A binder for this site must cover greasy helical side chains while also satisfying the charges and exposed backbone groups around them. The chemical problem is to bury the first without stranding the second, since a polar group cut off from water needs a new partner. The target is a bacterial protein-L-isoaspartate O-methyltransferase, and the binder is a nanobody. Every structure and binding outcome described here is computed, not measured.

Target sequence: MVDIQLKARGISDEKLIAIMAIIPRHLFISGKKPSESYGDYPLSIGCRQTISQPYMVAVMTELLRLTGREKVLEVGTGSGYQTAVLAELAQEVYTVERIPQLLKRSKKLLTELGYPNIYFRSGDGSRGWPEAAPFDSILVTAAASSIPPELKEQLADNGILVIPVGSSSNYQQLTVLRRSGNHFTVESGLGCRFVPLVRE

Starting nanobody: QVKLEESGGGLVQAGGSLRLSCAASGRTSDFRIMGWFRQTPGKERELVAAISRFSVLTHYADSVKGRFTISRDNAKSTVYLQMNSLKPEDTAVYYCAAIEGPSNDMYWGPGTQVTVSS

In silico complex, binder last:
Amino acid sequence: MVDIQLKARGISDEKLIAIMAIIPRHLFISGKKPSESYGDYPLSIGCRQTISQPYMVAVMTELLRLTGREKVLEVGTGSGYQTAVLAELAQEVYTVERIPQLLKRSKKLLTELGYPNIYFRSGDGSRGWPEAAPFDSILVTAAASSIPPELKEQLADNGILVIPVGSSSNYQQLTVLRRSGNHFTVESGLGCRFVPLVRE
Amino acid sequence: QVKLEESGGGLVQAGGSLRLSCAASGRTSDFRIMGWFRQTPGKERELVAAISRFSVLTHYADSVKGRFTISRDNAKSTVYLQMNSLKPEDTAVYYCAAIEGPSNDMYWGPGTQVTVSS
């Protein structure tokens, strides 16, 4: 299922195909049949949240260019599907979820799936996780009007940050920020549609 | 240098069994997902089975579910594929693949031929 959807949309990285095939996406989506869980479209996970498309998960993961030694910050744990993909590829994953009910469910699932390298926090992910900073990679799975300054500060030298950026629900672009010393370069890419990053 | 080496292929009658092994070596013993792909001439390689970094999760292609079992021994950096109830359609070159942790690059073995005669 995932293999066909990713290849149909131009994703041919056999590594990502294998990673995404092994993670049972249906477990992250309560009450859905397996066939519905593998459609290339967002599915409801409660709490006014959705699970990201398999294509988008693959694209965001590729943009991080993970080498396997990274300490990764994920802002927006969501269902935990993206979190599981990161845990297969990175050294450690620090994930932040604003919605306590959603975090409780995703933490339980990811722990039961046997991921020993994931650390969870409830709270405002736009402020990062200063106590564990810096991070070699930062992935934000909710759209912001601009890149939160706390996330830029917490990005390690030579780090990569991937975030959907847009001022309206109609126009968002996956944005890649790279750090070199105190200098940041920004590239905009693929159009996307994510739920808003709530900053309080 | 990362090296993957398959063994256990060969000729078998339909309904028979084979066990493939793939030993991985490299700069570290840190191998993430390991798996098996297969390819017949003129077709794309297809994922047959994969086993997670922490050995809890497995995946199988629909065509082999219930007949094939993947396992790994992390101490030996070795992945196995037990192939039961073999069919002529399973005839292919089987490739071992593994993701090495320090690079996150996917590495491939040279492949081993499996031939199932009717």

Numbering runs sequentially along each chain rather than following an antibody scheme. Edits are always in the binder, and each trial is compared with the reference, the best design so far.

In trial 1, the L57F, N104M variant is predicted to bind much less avidly than the starting design, which remains the reference. In CDR2, Phe57 keeps leucine's contacts with target Ile22, Pro24 and Tyr115 and reaches further, to Ile23, Leu27, Phe28 and Leu113. In CDR3, however, Met104 lacks the amide with which Asn104 hydrogen bonds to the backbone of target Leu66 and Leu89. The extra packing may be a poor exchange for those bonds.

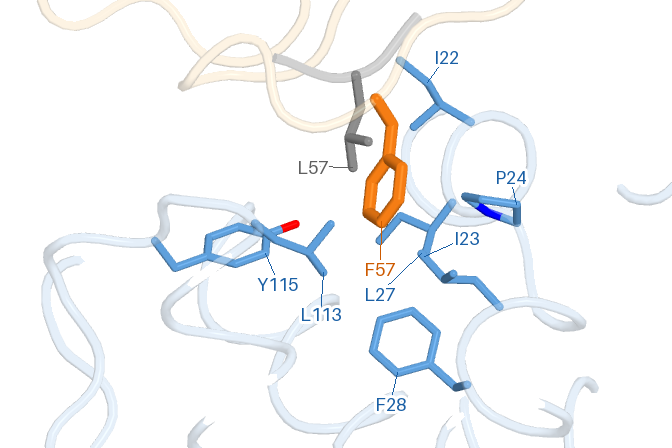
L57F beside target Ile22, Pro24, Phe28 and Tyr115, with the old side chain gray, the new one orange and target residues blue. In every panel, a dashed line is a polar contact in that particular model; some don't hold up in repeat predictions, and the text doesn't count them.

Trial 2 combines R53V and V56Y in CDR2, a pair predicted to be detrimental to binding. Arg53 hydrogen bonds to target Ala87, Glu88 and Ala90, and Val56 rests on target Leu113. Neither replacement holds a steady contact. Valine has no side-chain donor to offer backbone carbonyls, and the larger tyrosine finds no new surface. Both edits are dropped.

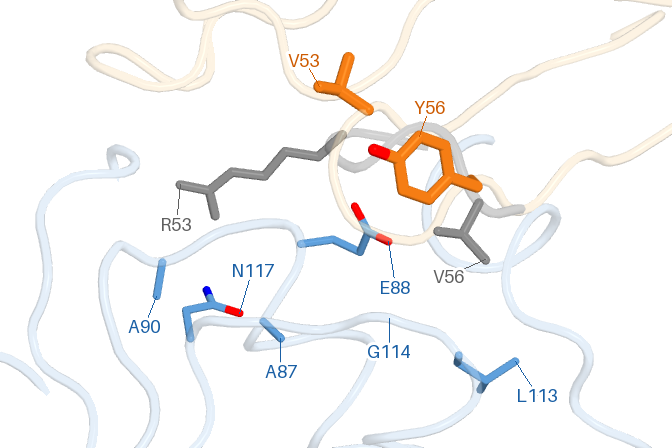
R53V and V56Y with target Ala87, Glu88, Ala90 and Leu113.

Trial 3 makes R32G, I33V, L57M and I99G, which are expected to weaken the complex greatly, and the reference stands. The variant cannot be placed reliably on the target. The glycines remove CDR1 Arg32, which bonds to the backbone of target Gly68 and Leu89, and CDR3 Ile99, which lies against target Lys15 and Ile19. These losses could matter more than the two milder hydrophobic swaps, but the effects cannot be separated.

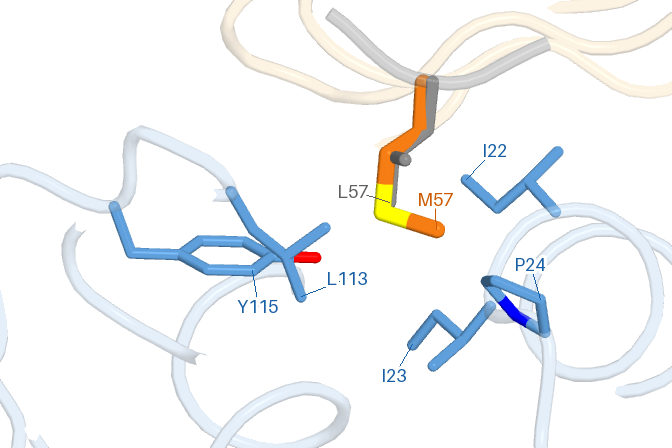
L57M with target Ile22, Pro24, Leu113 and Tyr115.

In trial 4, the I33F, L57F variant is predicted to bind less avidly and is set aside. Phe57 again spreads across the target's hydrophobic patch. In CDR1, Phe33 keeps target Ile19 but trades Ile22 and Glu88 for Ala18, while binder His59 and Trp108 lose packing. The two rings may disturb the fit nearby, so touching more residues need not help.

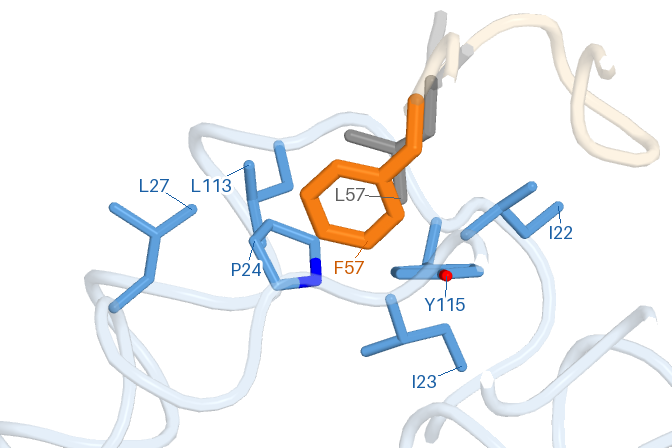
L57F with target Ile22, Ile23, Pro24, Leu27 and Tyr115.

Trial 5 introduces R32F, I51W and P102E, together predicted to be beneficial, and this variant becomes the reference. CDR3 Pro102 offers target Arg69 only a backbone hydrogen bond, whereas Glu102 packs against it and forms a salt bridge. Phe32 gives up arginine's contacts, and CDR2 Trp51, like the isoleucine before it, only grazes target Ile22. The charge pair is the most plausible source of the gain, though it is not tested alone.

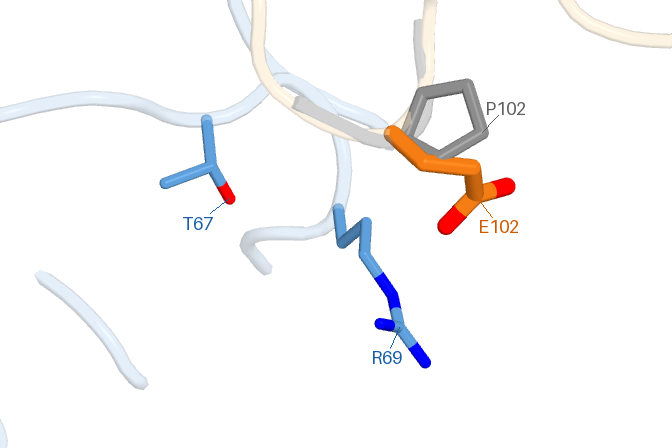
P102E with target Thr67 and Arg69.

Trial 6 makes R53Y, H59F, I99L and N104S, which are expected to weaken the complex severely and are discarded. No dependable binding arrangement emerges. In the reference, Arg53 bonds to target Glu88, CDR2 His59 lies on target Ile22, Ile99 meets target Lys15, and Asn104 ties into the target backbone. Serine is probably too short to replace that asparagine, but any of the four edits could contribute.

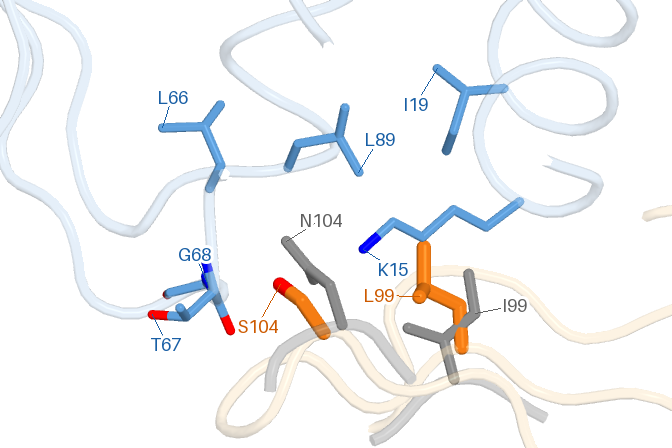
N104S and I99L with target Lys15, Ile19, Leu66, Thr67 and Leu89.

In trial 7, the F32R, I33V, F54L, S103T variant is predicted to bind more avidly, and it becomes the reference. The restored Arg32 hydrogen bonds to the backbone of target Gly68 and Glu88, and Val33 packs on target Ile22, where neither predecessor held steady contact. CDR2 Leu54 retains target Tyr115 and Pro116, and CDR3 Thr103 preserves serine's backbone bond to target Thr67. Binder Ser52 and Ser55 now bond to Glu88 as Arg53 lets go. Re-engaging CDR1 may explain the improvement, although the credit belongs to the set.

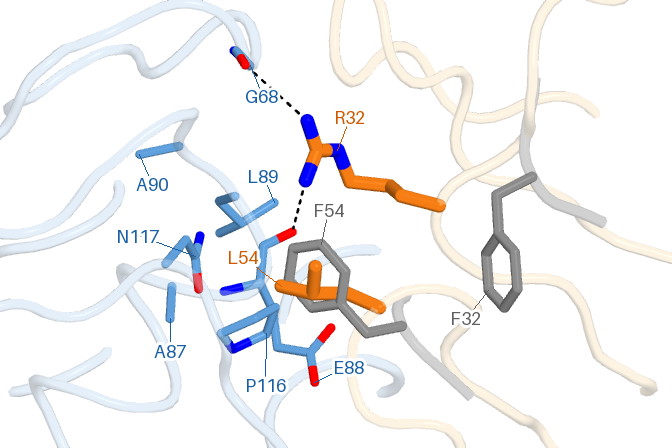
F54L and F32R with target Gly68, Glu88, Leu89 and Pro116.

Trial 8 pairs R32N with L57Y, a combination predicted to be detrimental, so the reference stays. Asn32 only brushes target Glu88, apparently lacking the reach for arginine's backbone bonds. Tyr57 leaves target Ile22 and Leu113 for Pro24, and binder Ser55 loses its bond to Glu88. New contacts between binder Val56 and Leu113 do not appear to compensate.

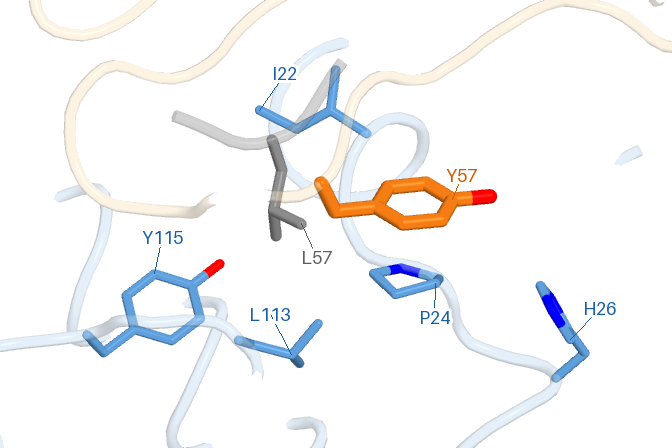
L57Y with target Ile22, Pro24 and Leu113.

Trial 9 makes G101S and N104D in CDR3, which are expected to weaken the complex and are not kept. Position 101 makes only glancing contact either way. Asp104 gains bonds to the backbone of target Thr67 and Gly68 but loses those to Leu66 and Leu89. Aspartate has nearly the shape of asparagine, yet its carboxylate cannot donate hydrogen bonds, which suggests that this site needs a donor.

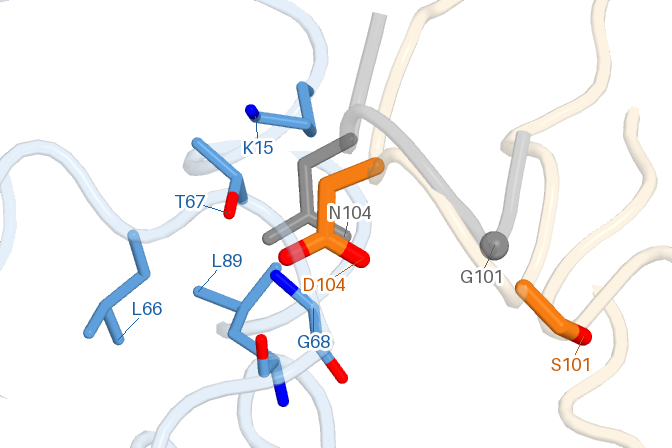
N104D and G101S with target Leu66, Thr67, Gly68 and Leu89.

In trial 10, the L54H, T103I variant is predicted to bind far less avidly than the reference, which is retained. His54 bonds to the backbone of target Ala87 but abandons the rings of Tyr115 and Pro116, natural partners for leucine. Ile103 loses the backbone bond to target Thr67. Although that bond involves no side chain, a bulkier, nonpolar residue may shift the loop enough to break it.

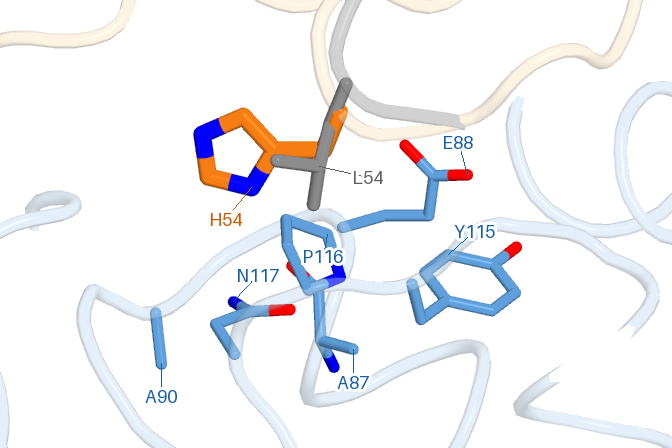
L54H with target Ala87, Tyr115 and Pro116.

Trial 11 combines S52D, S55V and I99R, predicted to be strongly detrimental, and none is carried forward. The model finds no convincing placement. Both CDR2 serines hydrogen bond to target Glu88 in the reference; aspartate would bring a like charge to it, and valine has no hydroxyl. Arg99 would likewise put positive charge beside target Lys15. Repulsion is a reasonable but unproven explanation.

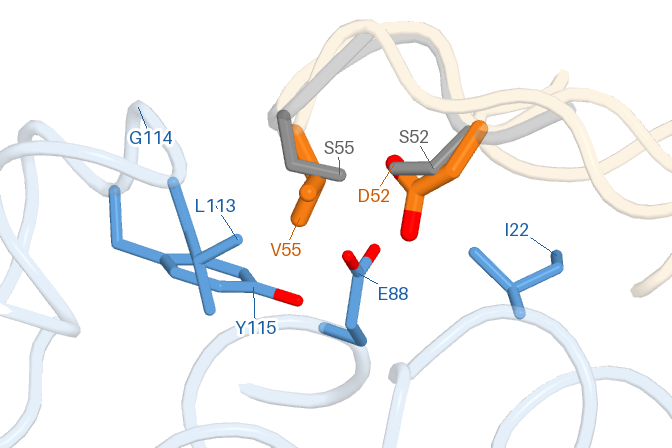
S55V and S52D with target Ile22, Glu88 and Tyr115, the variant laid onto the reference pose.

Trial 12 makes V33I, A50S, S52T and E102D, which are expected to weaken the complex greatly, leaving the reference in place. In CDR2, Ser50 and Thr52 keep their predecessors' contacts with target Ile22, and Thr52 still bonds to target Glu88. Ile33 moves from target Ile22 to Ile19. Asp102, one methylene shorter than glutamate, loses the salt bridge to target Arg69, suggesting that the right charge also needs the right reach.

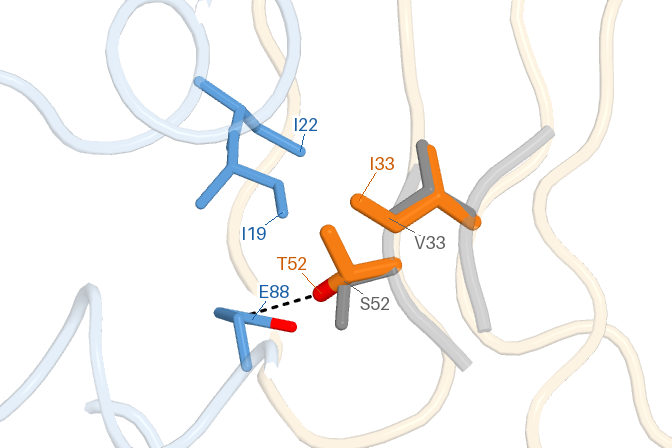
S52T and V33I with target Ile19, Ile22 and Glu88.

In trial 13, the L54M, T58W, T103I variant is predicted to bind much less avidly and is set aside. Met54 keeps target Tyr115 and exchanges Pro116 for Glu88 and Asn117. CDR2 Trp58 makes no lasting contact where threonine made little. Ile103 again loses the bond to target Thr67. Its presence in two poor variants casts suspicion on it, although both also replace Leu54.

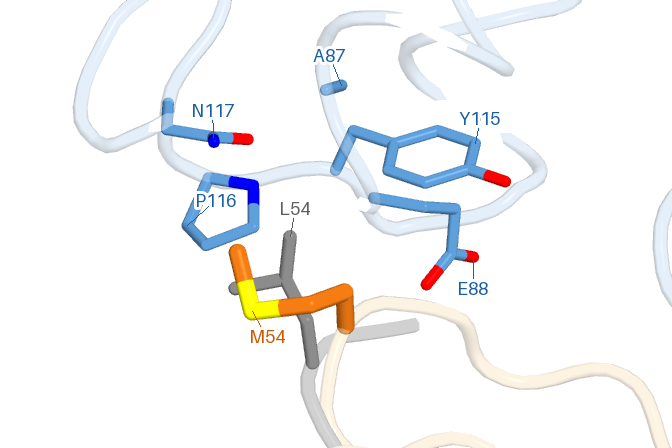
L54M with target Glu88, Tyr115, Pro116 and Asn117.

Trial 14 introduces S55T and V56N in CDR2, a pair predicted to be beneficial, and both enter the reference. Thr55 still packs on target Tyr115 but lacks serine's bond to target Glu88. Neither Val56 nor Asn56 holds a steady contact, and binder Leu57 loses target Ile22. The contacts do not explain this gain.

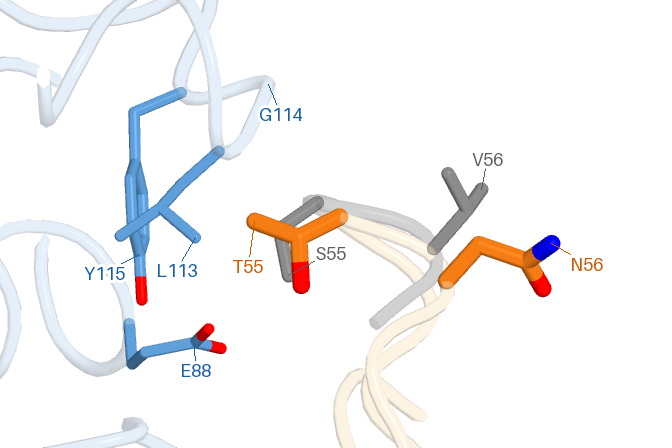
S55T and V56N with target Glu88, Leu113 and Tyr115.

Trial 15 makes A50V, T55L and L57I, which are expected to leave the complex about as strong, so the reference is kept. The binder shifts on the target. Val50 stays on target Ile22, Leu55 extends from target Tyr115 to Ile22, Ile23 and Leu113, and Ile57 moves from target Leu113 to Pro24. Meanwhile, binder Arg32 gains a salt bridge to target Glu88 but loses its bond to Gly68 and its packing. Gains and losses appear to cancel.

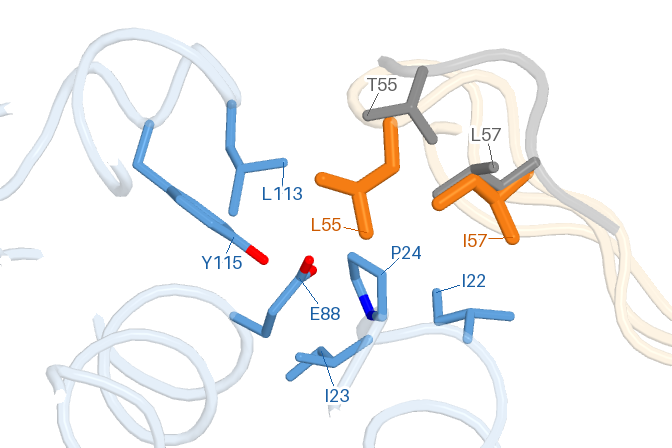
T55L and L57I with target Ile22, Pro24, Leu113 and Tyr115, the old binder laid onto the new pose.

In trial 16, the R32Y, A50V, E102K, N104S variant is predicted to bind far less avidly and is not adopted. Tyr32 bonds to target Glu88 but loses Gly68, while Val50 remains on target Ile22. Lys102, its charge reversed, leaves target Arg69 for Lys15, Ala87 and Glu88. Ser104 keeps only the backbone bond to target Lys15, and binder Thr103 releases target Thr67. Losing so much of CDR3's polar attachment probably contributes heavily.

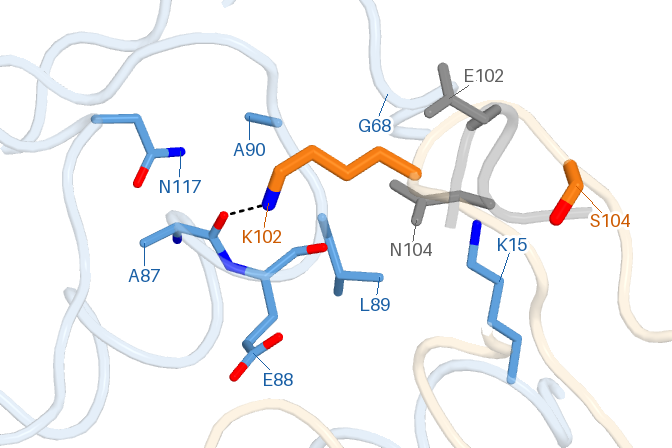
N104S and E102K with target Lys15, Gly68, Ala87 and Glu88, the old binder laid onto the new pose.

The best design overall is that of trial 14, with a confidently modelled interface and far better predicted binding than the start. It carries I33V, I51W, F54L, S55T, V56N, P102E and S103T.

Its sequence: QVKLEESGGGLVQAGGSLRLSCAASGRTSDFRVMGWFRQTPGKERELVAAWSRLTNLTHYADSVKGRFTISRDNAKSTVYLQMNSLKPEDTAVYYCAAIEGETNDMYWGPGTQVTVSS

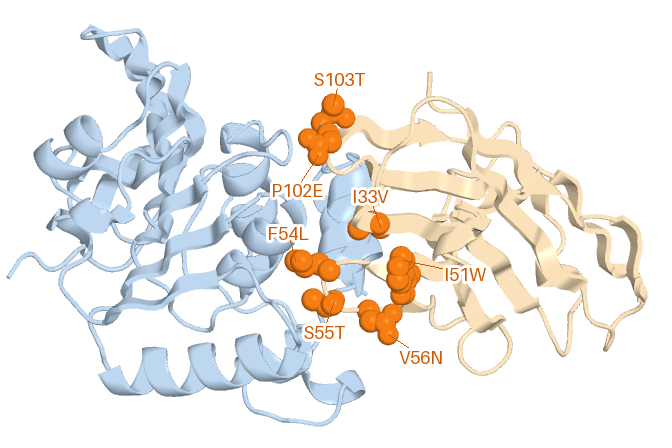
The whole final complex, with the target pale blue, the binder pale orange and side chains that differ from the start as orange spheres.

The predictions favor a binder whose CDR3 fits the target loop from Leu66 to Arg69: glutamate at 102 to reach Arg69, threonine or serine at 103 to preserve the bond to Thr67, and asparagine at 104 to donate to the backbone of Leu66 and Leu89. Binder Arg32 adds backbone bonds to target Gly68 and Glu88, and a hydroxyl at binder position 52 suits the Glu88 carboxylate.

For packing, they favor moderate aliphatic side chains: binder Val33 and Ile99 against the target helix bearing Lys15, Ile19 and Ile22, Leu54 on target Tyr115 and Pro116, and Leu57 on target Leu113. Framework Phe37, Arg45 and Trp108, never edited here, surround target Glu14. With the caution that edits were always tested in groups, the predictions argue against replacing binder Ile99 or Asn104, shortening or reversing the charge at 102, placing isoleucine at 103, setting an acid beside target Glu88, and adding aromatic bulk at binder positions 33 or 57.